Edits to a minibinder against an ArnR1-like protein

The target is an ArnR1-like winged helix-turn-helix domain-containing protein. Its binding site spans helices, strands and loops, mixing charged side chains with aromatic and other nonpolar ones.

Target sequence: MGKTLEPVAIFALRKSRIRREVLGYLISIYPSKSYASEIARKTRLRATDVCGALNGLSDRFKKETSLVDLNLVEKTEKDNYIFYRATELGARTWNTIRE

Starting minibinder, 77 residues: NIHISPVSEEEALFVIREAKKVKAGFEKRAREKIEEIKTSENREKVIAEYRELLKLFKLQMNNAMMDFRLYEESLLQ

All structures and binding effects here are computed estimates that await experimental confirmation. The binder meets the target through an N-terminal loop and two helices. Each variant is made from the best design so far, the incumbent, and compared with it.

In the binder's second helix, Lys55 forms a salt bridge with target Glu77, and Leu59 rests against target Glu77, Asn80, Tyr81 and Ile82. Do Lys55 to Tyr and Leu59 to Glu hurt binding?

Prediction: Yes, binding suffers, and no reliable bound arrangement emerges. Removing a positive charge while adding a negative one near target Glu77 is a plausible cause.

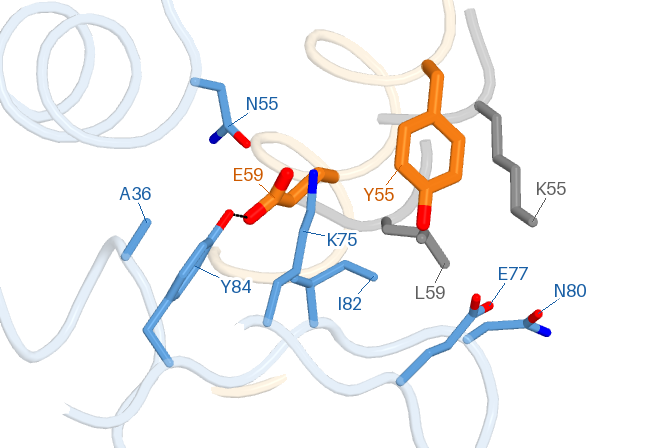
Lys55 to Tyr and Leu59 to Glu near target Glu77, Asn80 and Ile82, with old side chains gray, new ones orange and target residues blue. Only one of the repeated predictions is pictured each time, with dashes for its possible hydrogen bonds; some don't hold up in repeat predictions, and the text doesn't count them.

In the first helix, binder Glu11 pairs with target Arg41, and binder Glu18 hydrogen-bonds to the backbone of target Ala47. What is the effect of Glu11 to Met with Glu18 to Gln?

Prediction: Strongly negative. The binder cannot be placed with confidence. Losing two acidic groups beside a basic stretch of the target may be responsible.

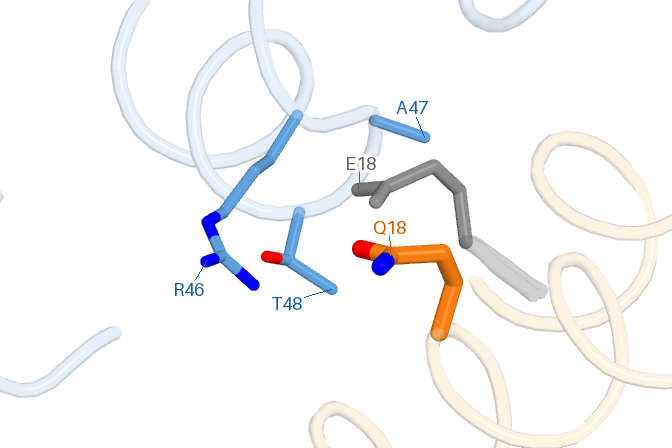
Glu18 to Gln beside target Arg46, Ala47 and Thr48.

Binder Gln60 lies against target Cys51, while Phe68, further along the second helix, has no lasting target contact. Do Gln60 to Leu and Phe68 to Leu reduce binding?

Prediction: No, they increase it greatly, and this variant becomes the incumbent. Leu60 still meets target Cys51 and Leu68 gains no steady partner, so the contacts neither explain the gain nor assign it to one edit.

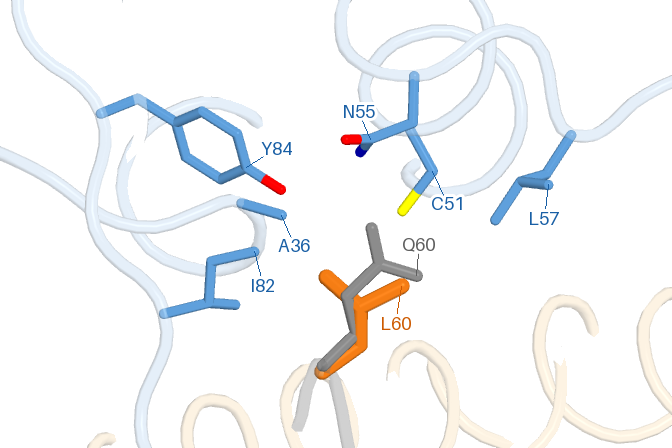
Gln60 to Leu among target Cys51, Ile82 and Tyr84.

Arg29, in the binder's first helix, touches target Leu57 and hydrogen-bonds to its backbone, while binder Lys55 pairs with target Glu77. Could Arg29 to Leu and Lys55 to His give a tighter hold?

Prediction: Yes, a tighter hold, and both edits are carried forward. Leu29 sits against target Leu57, and His55 hydrogen-bonds to target Glu77. Either the nonpolar pairing or the shorter polar side chain could be helping.

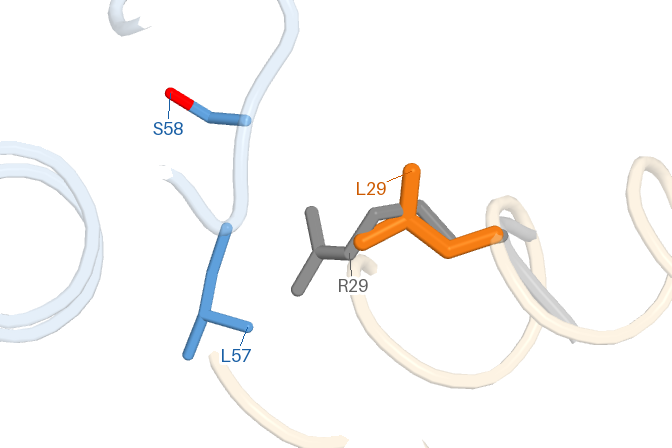
Arg29 to Leu beside target Leu57 and Ser58.

Binder Leu29 touches target Leu57, and binder Asn63 lies against target Tyr35 and Tyr81 while hydrogen-bonding to the Ile82 backbone. Briefly, what do Leu29 to Val and Asn63 to Leu do to binding?

Prediction: They impair it severely, leaving no trustworthy model of the complex. Leucine cannot reproduce the asparagine side chain's hydrogen bond, and valine has less reach than leucine; either could matter.

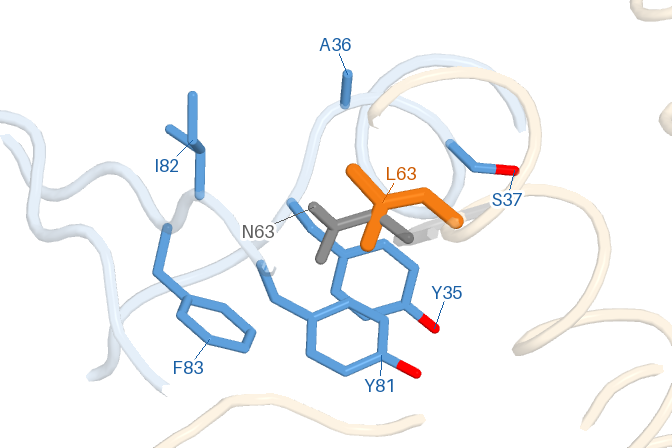
Asn63 to Leu among target Tyr35, Tyr81 and Ile82.

Binder Glu18 bonds to the backbone of target Ala47, and binder Asn62 bonds to that of target Asn80 while touching Tyr81. Is Glu18 to Leu with Asn62 to Thr harmful or helpful?

Prediction: Very harmful. No dependable binding position is found. Hydrogen bonds to a backbone need a polar group at a precise distance, which leucine lacks and threonine may be too short to supply.

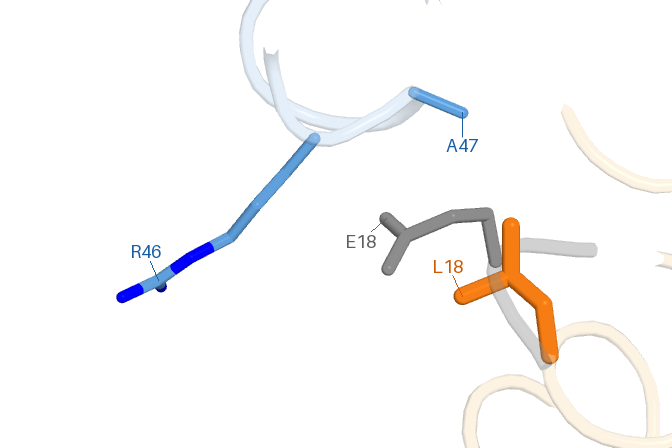
Glu18 to Leu beside target Arg46 and Ala47.

The incumbent's Leu29 and His55 engage target Leu57 and Glu77, respectively. Do Leu29 to Arg and His55 to Ser hurt binding?

Prediction: Yes, binding suffers badly. Arg29 makes a salt bridge with target Asp59, but Ser55 keeps no steady contact. Serine is probably too short to reach target Glu77, though its share of the loss is not isolated.

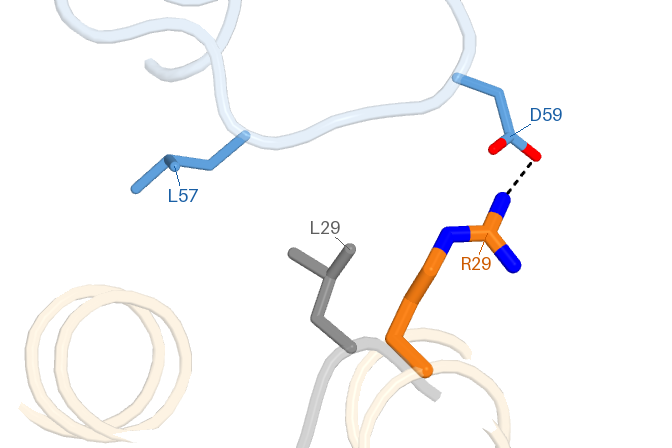
Leu29 to Arg near target Leu57 and Asp59.

Met66, in the binder's second helix, lies across target Tyr35, Tyr81 and Phe83. What is the effect of Met66 to Val on binding?

Prediction: Strongly negative. Val66 retains the tyrosines but loses target Phe83. This single edit suggests that the aromatic cluster needs a long, flexible side chain to fill it.

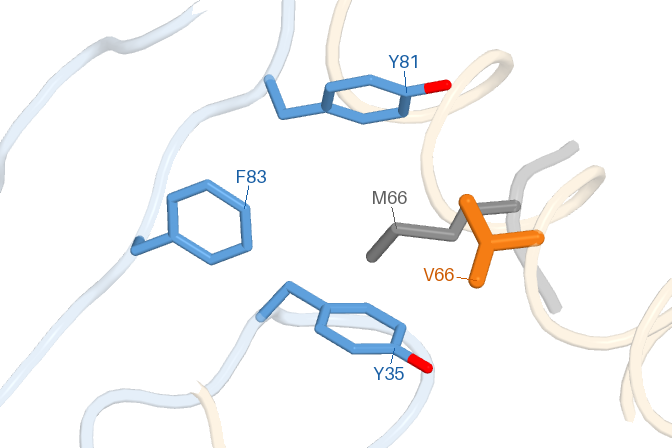
Met66 to Val against target Tyr35, Tyr81 and Phe83.

Val22, in the binder's first helix, touches target Ala47 and Thr48. Does Val22 to Phe reduce binding?

Prediction: No, binding roughly holds, and the incumbent stays. The ring meets target Thr48 and Cys51, while binder Pro6, Glu18 and Leu60 gain contacts with target Arg41, Arg46 and Ile82, respectively. There seems to be room for bulk here, but little reward.

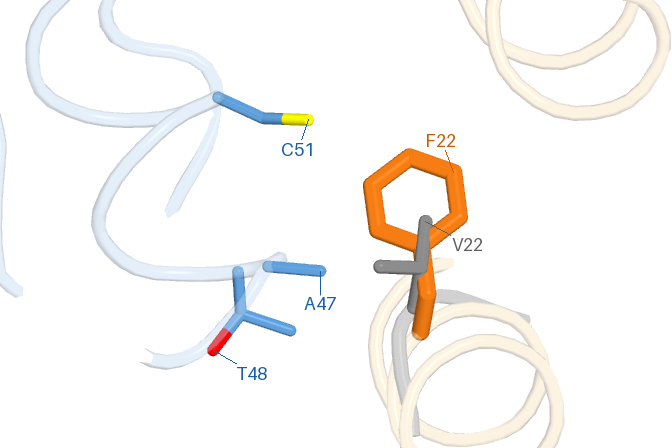
Val22 to Phe near target Ala47, Thr48 and Cys51.

Leu56, in the binder's second helix, rests on target Asn55. Could Leu56 to Val give a tighter hold?

Prediction: No, a much looser hold. Val56 touches target Leu57 instead of Asn55. Valine is shorter and less favorable in a helix, so poorer fit or a less stable helix may underlie the loss.

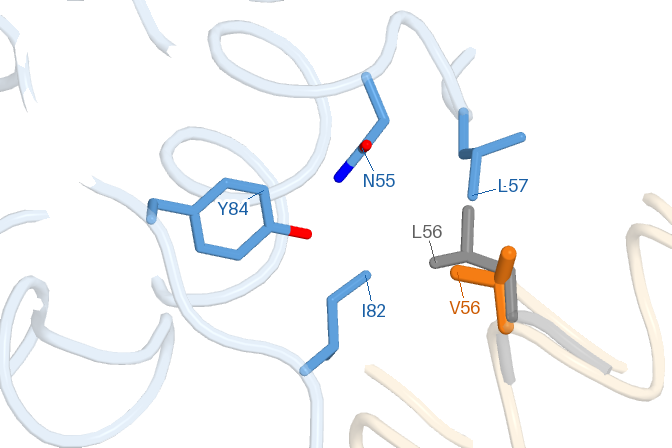
Leu56 to Val near target Asn55 and Leu57.

Binder Leu60 touches target Cys51, while binder Asp67 hydrogen-bonds to target Tyr35 and Ser37 and forms a salt bridge with Arg41. In brief, how do Leu60 to Glu and Asp67 to Ser affect binding?

Prediction: They impair it greatly. Glu60 keeps target Cys51 and adds a hydrogen bond to Tyr84. Ser67 hydrogen-bonds to target Tyr35, Ser37 and Arg41, but that arginine loses its salt bridges to binder positions 67 and 11. Neutral hydrogen bonds may be poor substitutes for charge pairing here.

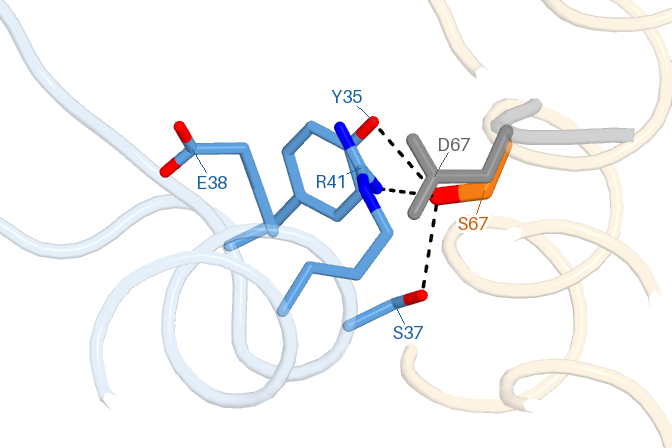
Asp67 to Ser among target Tyr35, Ser37 and Arg41.

Binder Lys28 forms a salt bridge with target Asp59, and binder Leu60 sits against target Cys51. Is Lys28 to Arg with Leu60 to Glu harmful or helpful?

Prediction: Neither; it is roughly neutral, and the incumbent stays. Arg28 has no steady partner, and Glu60 again meets target Cys51 and Tyr84. Since glutamate is tolerated here, the previous loss probably comes mainly from replacing Asp67.

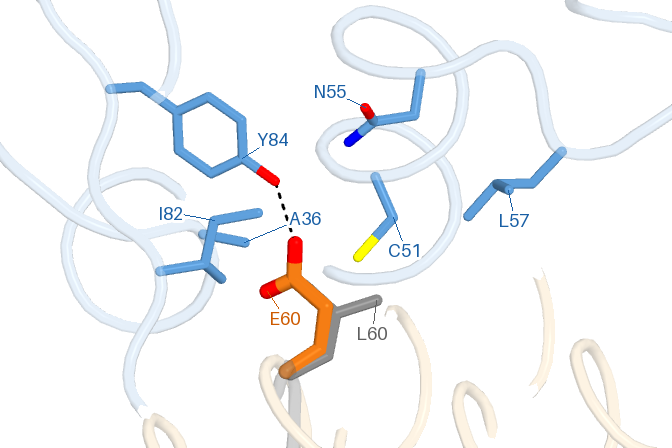
Leu60 to Glu among target Cys51, Ile82 and Tyr84.

Binder Phe14 covers target Ala40 and Arg41, and binder Asn63 bonds to the target's Ile82 backbone beside Tyr35 and Tyr81. Do Phe14 to Glu and Asn63 to Met hurt binding?

Prediction: Yes, binding suffers heavily, and the bound arrangement becomes uncertain. Both variants that make position 63 nonpolar fare poorly, hinting that its hydrogen bond matters, but losing the Phe14 ring could also account for this result.

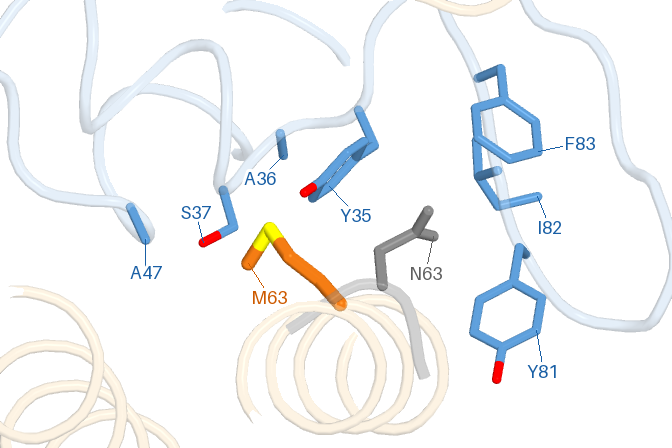
Asn63 to Met among target Tyr35, Tyr81 and Ile82.

Binder Asn1 shares a backbone hydrogen bond with target Lys33, and binder Val22 touches target Ala47 and Thr48. What is the effect of Asn1 to Gln with Val22 to Phe?

Prediction: About neutral, so neither edit is kept. Gln1 preserves the bond, presumably because it needs no particular side chain. Phe22 meets target Cys51, and binder Leu53 and Leu60 pick up target Leu57 and Ile82, respectively, without evident benefit.

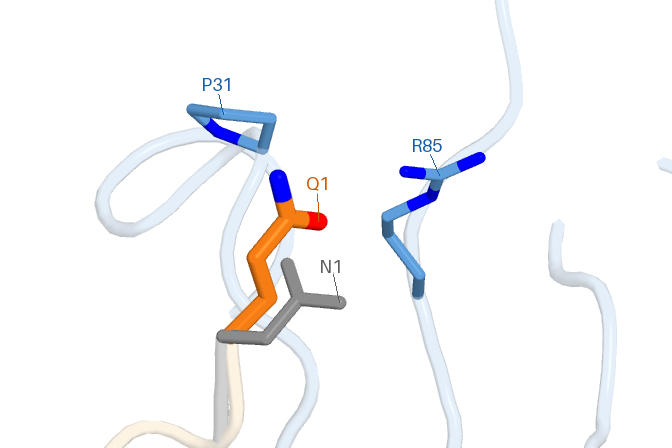
Asn1 to Gln near target Pro31 and Arg85.

In the incumbent, Glu11 forms salt bridges with target Arg41 and Lys42. Does Glu11 to Tyr reduce binding?

Prediction: Yes, it reduces it sharply, and no convincing complex results. With only one edit involved, the likely lesson is that this basic patch needs a negative charge, which tyrosine does not provide.

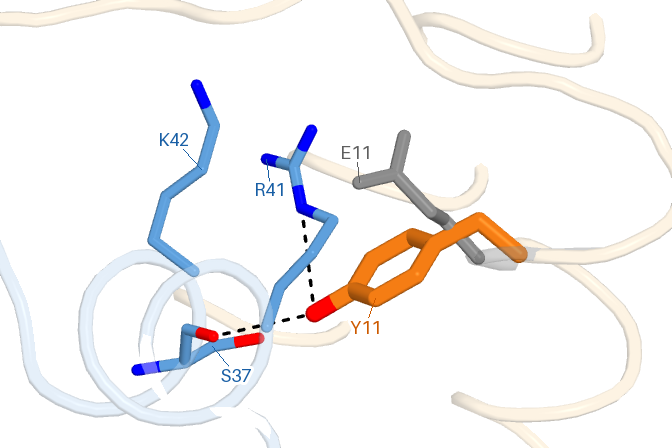
Glu11 to Tyr near target Ser37, Arg41 and Lys42.

Gly25, in the binder's first helix, makes no lasting contact with the target. Could Gly25 to Leu give a tighter hold?

Prediction: Yes, a tighter hold, making this variant the incumbent. Leu25 reaches target Thr48, and binder Ile2, Pro6 and Phe26 gain contacts with target Lys33, Arg41 and Leu57, respectively. Target Asp59 loses both its salt bridge with binder Lys28 and its closeness to the like-charged binder Glu32. Leucine probably fills a gap and may also steady the helix.

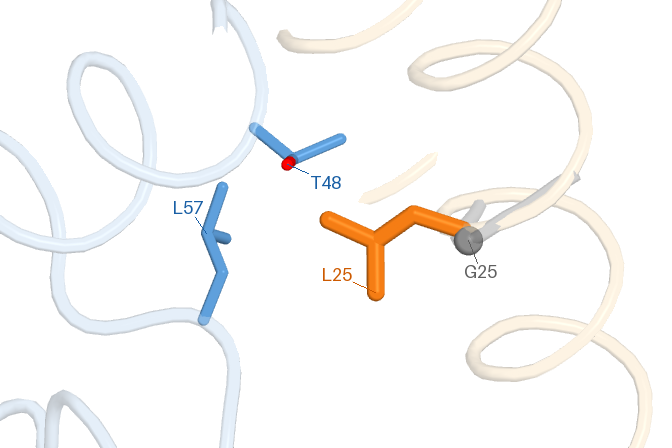
Gly25 to Leu near target Thr48 and Leu57.

Binder Leu29 rests on target Leu57, while Ala64, in the second helix, only grazes target Ser37. Briefly, what do Leu29 to Arg and Ala64 to Phe do to binding?

Prediction: They have little effect, and the incumbent stays. Arg29 touches target Leu57 and bonds to its backbone, and Phe64 lies against target Ser37 and Ala47. Binder Val22 and Leu60 gain packing, but Val7 loses target Arg41 and Glu11 loses its bridge to target Lys42. Gains and losses may cancel.

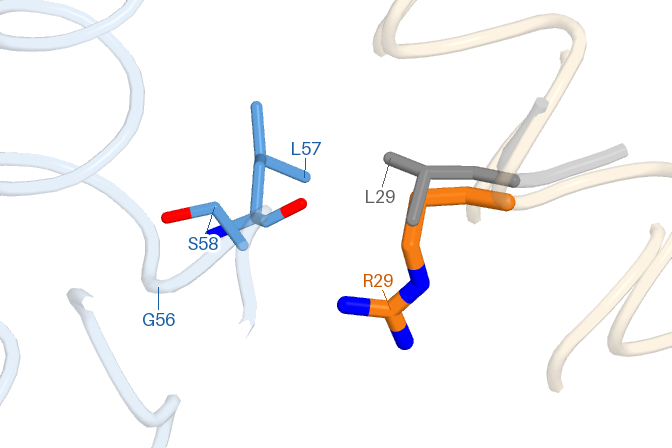
Leu29 to Arg beside target Gly56, Leu57 and Ser58.

Binder Glu18 hydrogen-bonds to the backbone of target Ala47, and binder Leu25 leans on target Thr48. Is Glu18 to Ser with Leu25 to Ser harmful or helpful?

Prediction: Harmful. Both serines only brush their partners, and the binder's N-terminal loop loses some contacts with target Lys33 and Arg41. Binder Lys28 and Glu32 again lie near target Asp59. Serine seems too short, although the two edits cannot be separated.

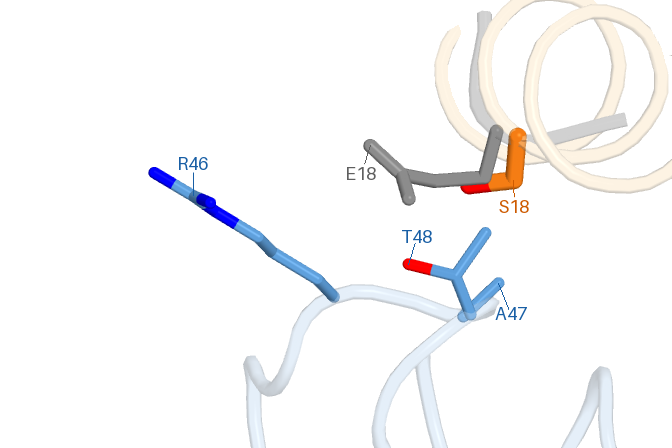
Glu18 to Ser beside target Arg46, Ala47 and Thr48.

The best design overall carries Gly25 to Leu, Arg29 to Leu, Lys55 to His, Gln60 to Leu and Phe68 to Leu. It is predicted to bind far better than the start, with a confidently modelled interface.

Final sequence: NIHISPVSEEEALFVIREAKKVKALFEKLAREKIEEIKTSENREKVIAEYRELLHLFKLLMNNAMMDLRLYEESLLQ

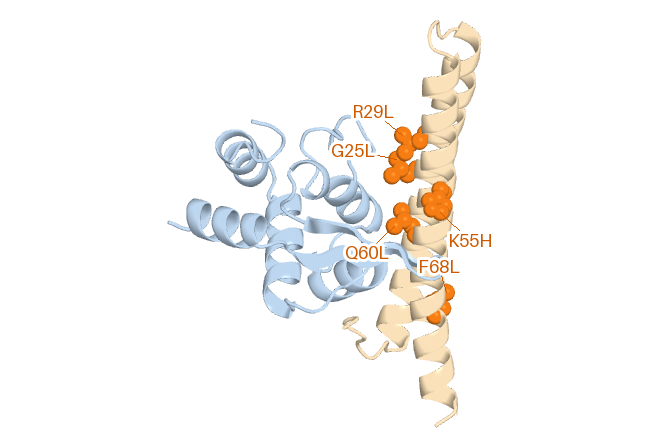
The whole final complex, with the target pale blue, the binder pale orange and side chains that differ from the start as orange spheres.

The predictions favor acidic side chains at binder positions 11 and 67, facing the target's basic patch around Arg41. They also favor nonpolar side chains with enough reach: Met66 across the target's aromatic cluster, Leu56 against target Asn55, and Leu25 against target Thr48, each supported by a single edit.

Paired edits give less certain support for binder Glu18, Asn62 and Asn63 as hydrogen-bond partners of the target backbone, for His55 opposite target Glu77, and for Phe14 and Leu59 as packing residues. Binder positions 1, 22, 28, 29 and 60 appear more forgiving. The changes to avoid, by these predictions, are removing the acids near target Arg41, shortening Leu56 or Met66 to valine, and replacing backbone-binding polar groups with nonpolar ones.